Biochemist: Our starting design is an 88-residue minibinder against bacterial integration host factor subunit beta.

The target sequence is: MNKSDIVKSLLSKNNKYTVSEIENIVEIFFNEIEKSLSEEKRIELRGFGSFFTKVREKRIGINPQNGKNIEIDKKIHPKFKMGKILFKKLNPK

The binder starts as: SAEAERVRRLKMDLIEVVLEGLERELEELARNGRPENRKEARLLLAIVRIILEMVRETFDTASIEETDDMFRAALMLYLMVSMVKASE

How does it sit?

Structural biologist: Binder helix 1 lies along target Y17, I25 and F29, reaching target M1. Helix 2 meets target F48, and helix 3 spans target F29, I33, L45, F51 and P78. These structures and all the binding outcomes are computed rather than measured, and may be mistaken.

Biochemist: Binder D69 touches target L45, and binder A73 touches target L45 and F51. Describe the predicted effect of D69Q with A73M.

Structural biologist: None. Both keep their partners and the methionine also reaches target F48, so there seems to be room for a flexible chain. The starting design remains our baseline.

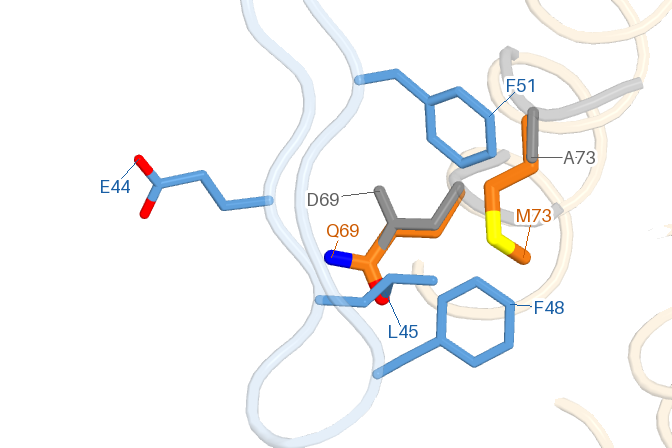
Binder A73M and D69Q near target L45, F48 and F51, with old side chains gray, new ones orange and target residues blue. Here and below, any dashes link polar atoms that lie close in one sampled model; only those that persist from model to model count as bonds in the text.

Biochemist: Binder I51 rests against target F48. Is binding lost with I51F?

Structural biologist: No, it's predicted to improve. The ring keeps target F48 and adds target L45, probably covering that hydrophobic patch more fully. I51F joins the baseline.

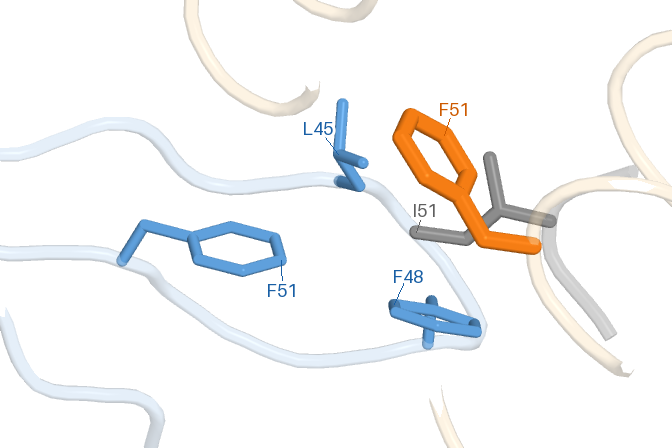
Binder I51F beside target L45, F48 and F51.

Biochemist: Binder L75 meets target F29, E32 and I33, and binder M83 meets target P78. Which direction does binding move with L75F and M83W?

Structural biologist: Nowhere; the prediction stays flat. The phenylalanine trades target E32 for L37, and the tryptophan adds target H77. Neighbouring contacts disappear, perhaps cancelling any benefit. Neither change is kept.

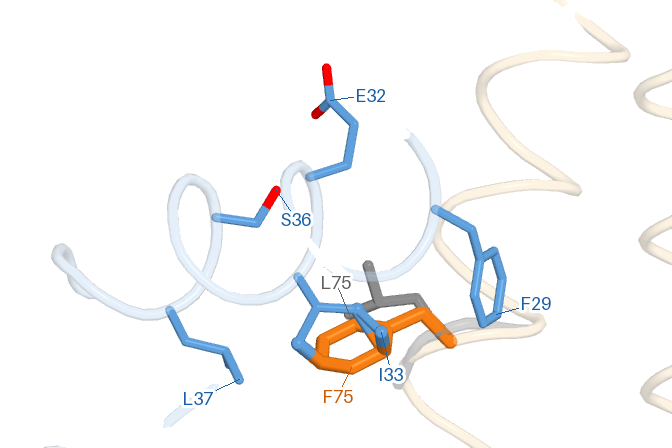
Binder L75F among target F29, E32, I33 and L37.

Biochemist: Binder F71 lies against target I25, I28 and F29, and binder L77 against target F51. Tell me if F71P with L77Y compromises binding.

Structural biologist: Yes, predicted binding suffers badly, so the baseline stands. The tyrosine retains target F51, but the proline makes no lasting contact. Losing the aromatic ring and disturbing helix 3 is the likely cause, though neither change is isolated.

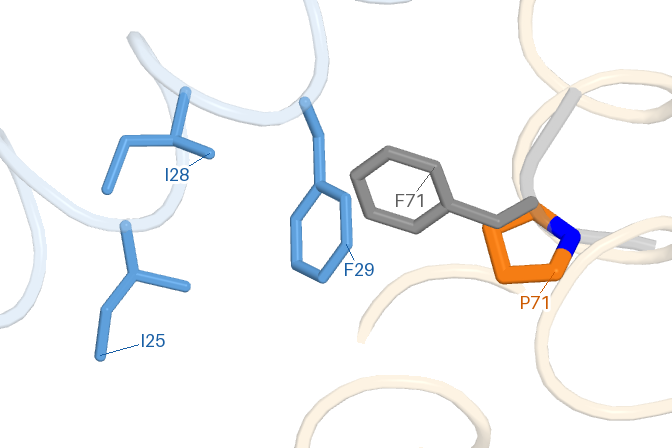
Binder F71P opposite target I25, I28 and F29.

Biochemist: Binder L14 touches target L10, I25 and F29, while binder L43 has no stable partner. What is predicted for L14V with L43Y?

Structural biologist: Improvement. Valine keeps the same partners, the tyrosine grazes target F80 and M82, and binder M54 gains target F48. These contacts don't reveal which change helps. Both carry forward.

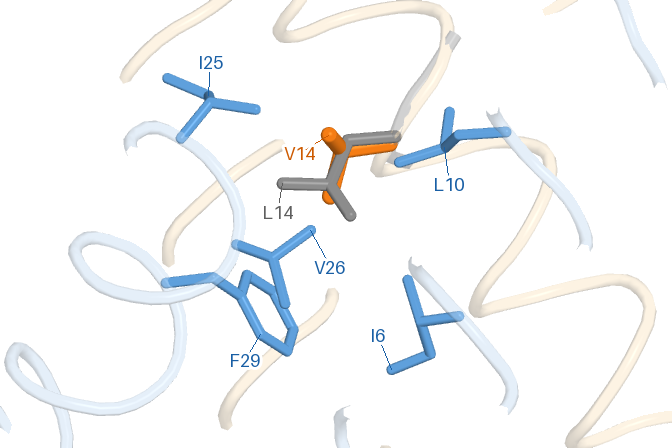
Binder L14V facing target L10, I25 and F29.

Biochemist: Binder M76 contacts target F51, F52 and P78, and binder L79 contacts target I33 and L37. Is binding lost with M76H and L79S?

Structural biologist: No, it's preserved in the prediction. Histidine loses target P78 but adds L37 and I43, possibly compensating for the serine, which hardly reaches the target. The baseline is unchanged.

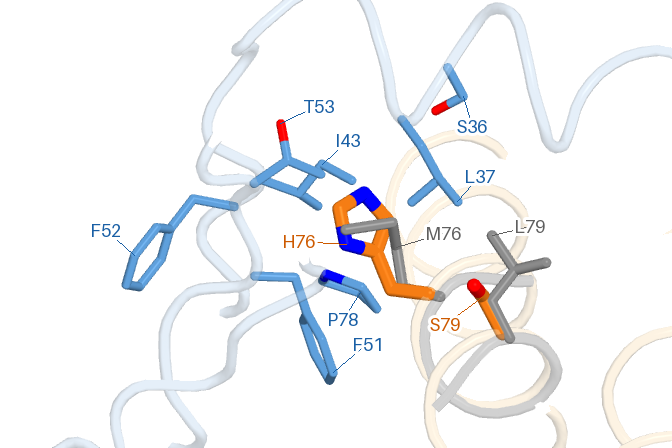
Binder M76H and L79S near target L37, I43, F51, F52 and P78.

Biochemist: Binder A74 skims target F29, and binder L75 meets target F29, E32 and I33. Which way does binding go with A74W and L75W?

Structural biologist: Steeply downward, by prediction. Both rings contact target F30 and I33, while binder R6 loses its hydrogen bond to target K16 and its salt bridge to target E21. So much bulk probably shifts the whole binder. This candidate is dropped.

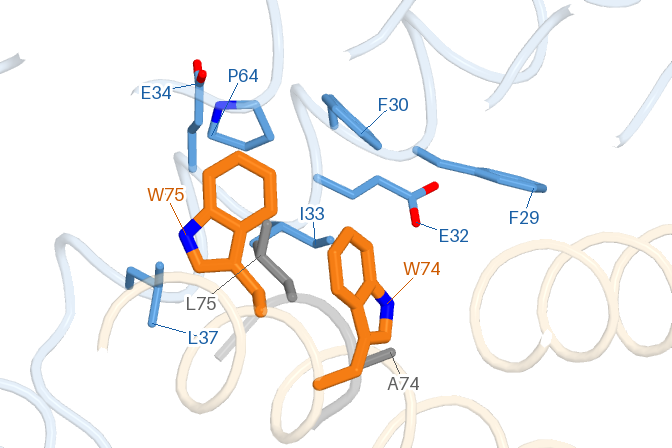
Binder L75W and A74W around target F29, F30, I33 and L37.

Biochemist: Binder I50 touches target F48, L86 and L90, and binder L75 still meets target F29, E32 and I33. Tell me if I50A with L75A compromises binding.

Structural biologist: It doesn't; modelled binding strengthens. Binder A50 keeps target F48, and binder A75 keeps target F29 and E32. Binder F51 now reaches the target's own F51, and binder E53 forms a salt bridge with target K89. Smaller side chains may let the helices settle closer, though neither change can be credited alone. Both enter the baseline.

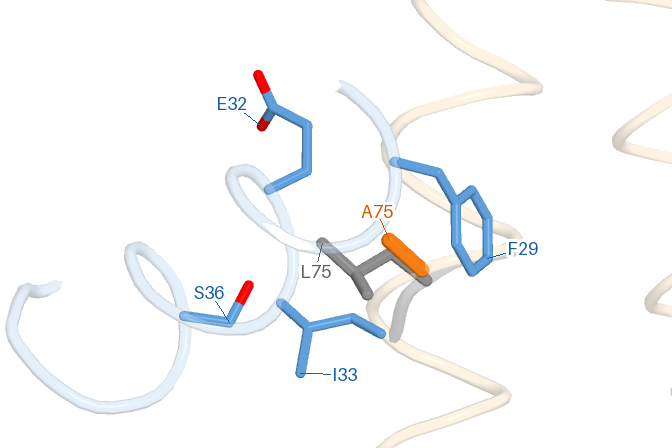
Binder L75A beside target F29, E32 and I33.

Biochemist: Binder A73 sits against target L45 and F51. Give me a verdict on the expected effect of A73I.

Structural biologist: Decline. Isoleucine adds target I43, but binder F51 loses target F51 and binder M76 loses target P78. Methionine is tolerated here in the earlier pair, so branching near the backbone is a likelier problem than size. Alanine stays.

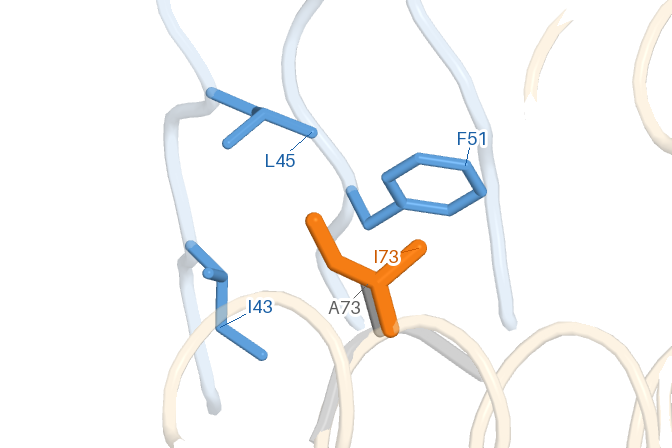
Binder A73I against target I43, L45 and F51.

Biochemist: Binder E16 forms a salt bridge with target K13, and binder M76 touches target K41, F51, F52, T53 and P78. Is binding lost with E16I and M76I?

Structural biologist: No, it's predicted to hold. The salt bridge goes, while binder I76 retains target F51, F52 and P78, suggesting that the charge pair is dispensable. We keep the baseline.

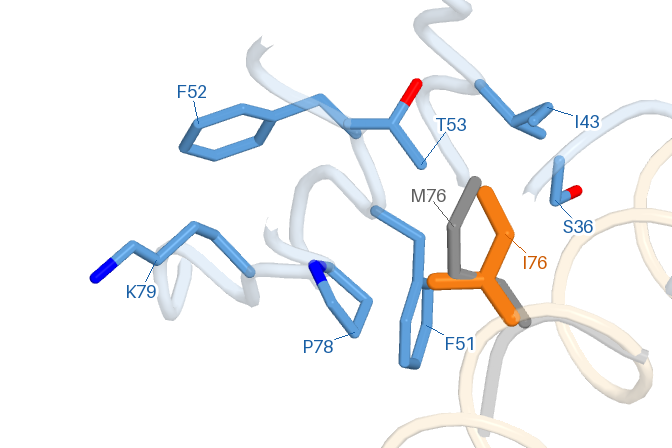
Binder M76I near target F51, F52, T53 and P78.

Biochemist: Binder F51 contacts target L45, F48 and F51, and binder M80 contacts target F51, P78 and K79. Where does binding move with F51I and M80R?

Structural biologist: Far downward in the prediction, so neither is kept. Isoleucine retains the ring's partners, but arginine only brushes target P78, K79 and F80, and binder I47 loses target F48. Undoing the favorable I51F and placing a charge by a hydrophobic surface may both contribute.

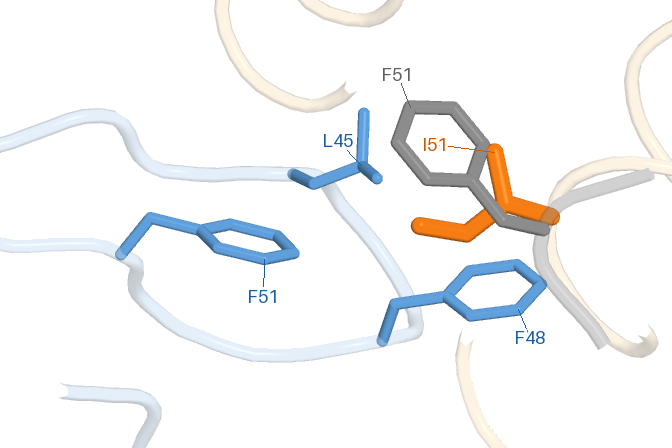
Binder F51I facing target L45, F48 and F51.

Biochemist: Binder L22 leans on target M1. Tell me if L22E compromises binding.

Structural biologist: No, predicted binding is intact. Glutamate hydrogen-bonds to the backbone of target M1, apparently an even trade for the hydrophobic contact. The baseline keeps leucine.

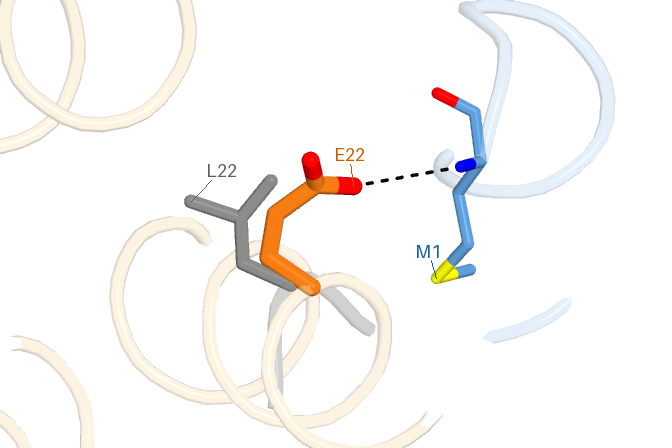
Binder L22E next to target M1.

Biochemist: Binder A74 now rests on target F29. What is the predicted consequence of A74V?

Structural biologist: None. Valine touches the same ring and finds no new partner, so a little extra bulk seems tolerated but unhelpful. It isn't carried forward.

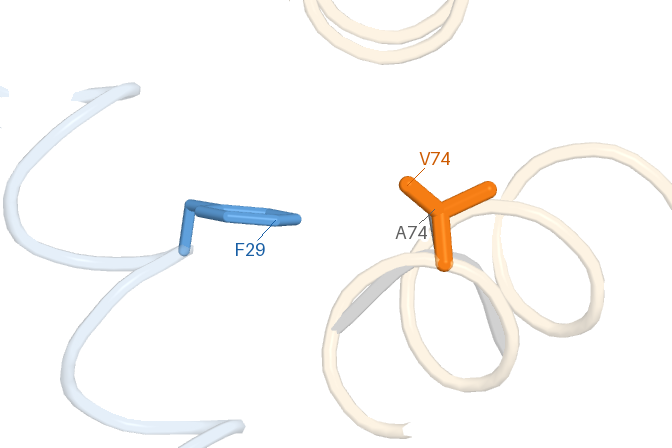
Binder A74V against target F29.

Biochemist: Binder E25 touches target M1 and hydrogen-bonds to its backbone, while binder L79 meets target I33, S36, L37 and P78. Is binding lost with E25V and L79N?

Structural biologist: No, it's expected to be preserved. Valine lets go of the target, but asparagine hydrogen-bonds to target S36 and the I33 backbone while still touching L37. Those bonds may offset the losses. The baseline stands.

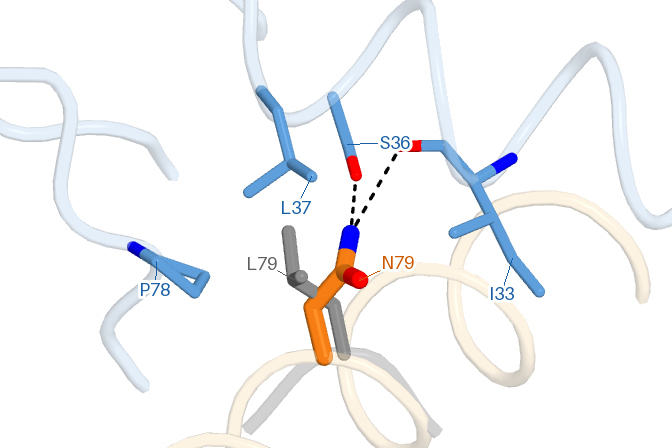
Binder L79N among target I33, S36, L37 and P78.

Biochemist: Binder G21 just grazes target M1, which binder L22 contacts. Which direction does binding take with G21D and L22E?

Structural biologist: Neither; computed binding stays level. Aspartate now touches target M1 and bonds to its backbone, while binder E22 has no lasting contact and binder E25 loses its hydrogen bond. One acid seems simply to replace another, and neither change is kept.

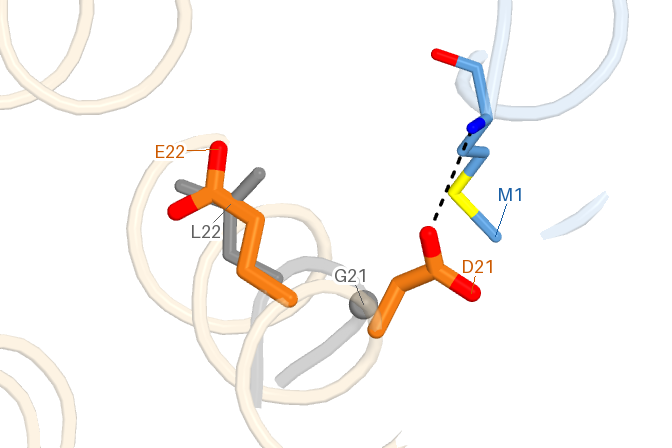
Binder G21D and L22E around target M1.

Biochemist: Binder E25 bonds to target M1, and binder L77 touches target F51. Tell me whether E25D with L77I compromises binding.

Structural biologist: No, it holds in the prediction. The shorter acid scarcely reaches target M1, while isoleucine keeps target F51. Binder E66 gains a salt bridge to target R46, which may compensate. The baseline stays.

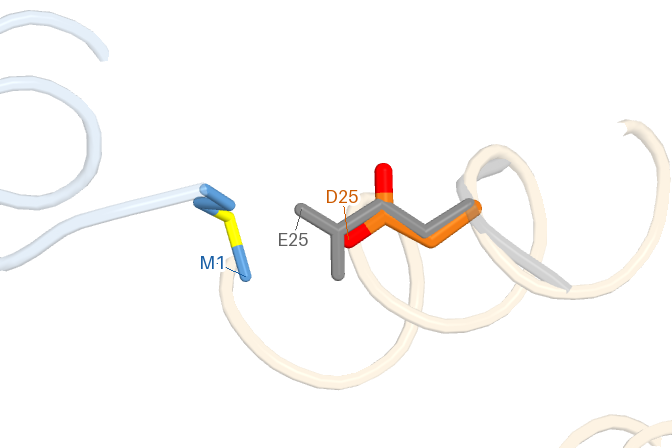
Binder E25D near target M1.

Biochemist: Binder D13 hydrogen-bonds to target Y17. Binder Y78 bonds to the target M1 backbone and touches target M1, F29, F30 and I33. Sum up the predicted effect of D13L with Y78Q.

Structural biologist: Neutral. Leucine lies against target Y17, and glutamine keeps target F29 and I33. New hydrophobic contact might balance the lost hydrogen bonds. This candidate isn't adopted.

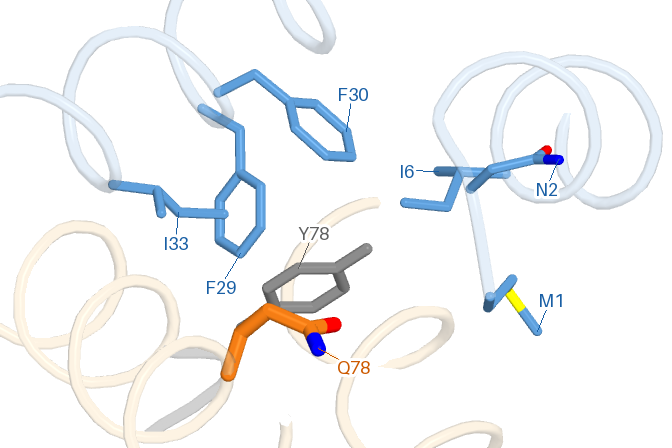
Binder Y78Q beside target M1, F29, F30 and I33.

Biochemist: Binder Y43 lightly brushes target F80 and M82, as binder D69 does target I43, E44 and L45. Is binding lost with Y43K and D69R?

Structural biologist: No, modelled binding is preserved. Lysine finds no stable partner and arginine rests on target I43. Both positions seem peripheral enough to accept a positive charge. The baseline is unchanged.

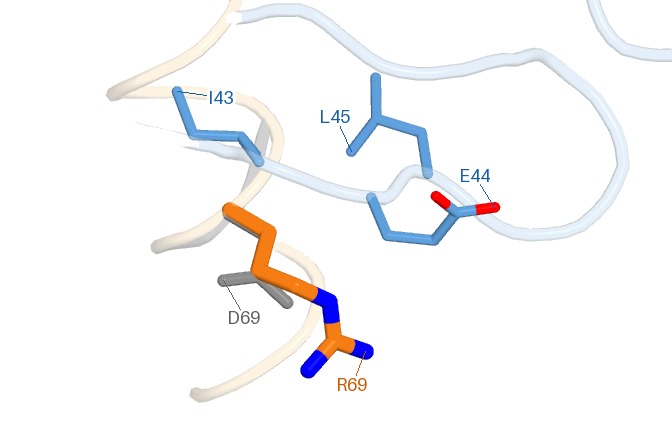
Binder D69R alongside target I43, E44 and L45.

Biochemist: Binder L22 touches target M1, and binder A73 touches target L45 and F51. Which way does binding move with L22Y and A73E?

Structural biologist: Sharply downward, as predicted, so neither is kept. Tyrosine retains target M1. Glutamate adds target I43 and a hydrogen bond to the target L45 backbone, but binder A50, F51 and M76 lose target F48, F51 and P78, respectively. The losses resemble those with A73I, so I suspect the charge in this hydrophobic patch, though the pair doesn't isolate it.

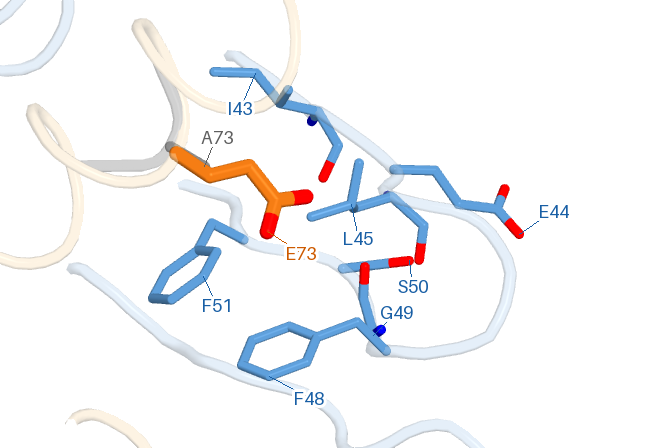
Binder A73E among target I43, L45, F48 and F51.

Biochemist: Which candidate is best overall?

Structural biologist: The one carrying L14V, L43Y, I50A, I51F and L75A. It is predicted to bind far better than the start, with a confidently modelled interface.

Its sequence is: SAEAERVRRLKMDVIEVVLEGLERELEELARNGRPENRKEARYLLAIVRAFLEMVRETFDTASIEETDDMFRAAAMLYLMVSMVKASE

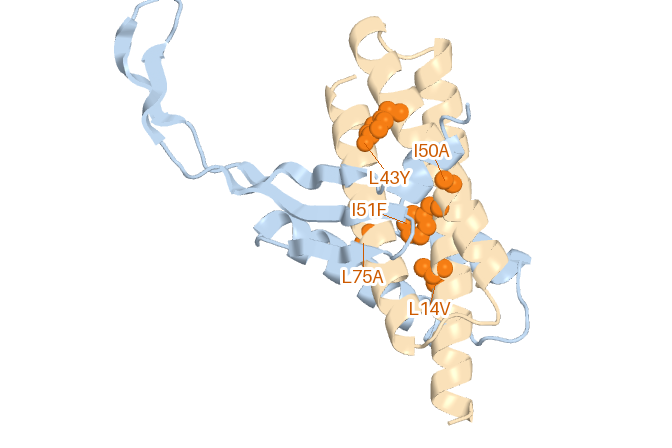
The whole final complex, with the target pale blue, the binder pale orange and side chains that differ from the start as orange spheres.

Biochemist: So what does this target want from a binder?

Structural biologist: The predictions favor close hydrophobic cover of two patches. At target L45, F48 and F51, they favor phenylalanine at binder position 51, with alanine at 73 and methionine at 80 nearby. At target I25 and F29, the best candidate offers binder V14 and the ring of binder F71. Alanines at binder 50 and 75 are favored as a pair, as is valine at 14 with tyrosine at 43. Binder 76 and 79 accept some polar side chains, and the contacts with target M1 and K13 appear negotiable.

The predictions argue against isoleucine at binder 73. From paired changes, they also caution against glutamate there, proline at 71, tryptophans at both 74 and 75, and arginine at 80 combined with losing the ring at 51. They favor side chains that let their neighbours stay seated over those that add contacts at their neighbours' expense.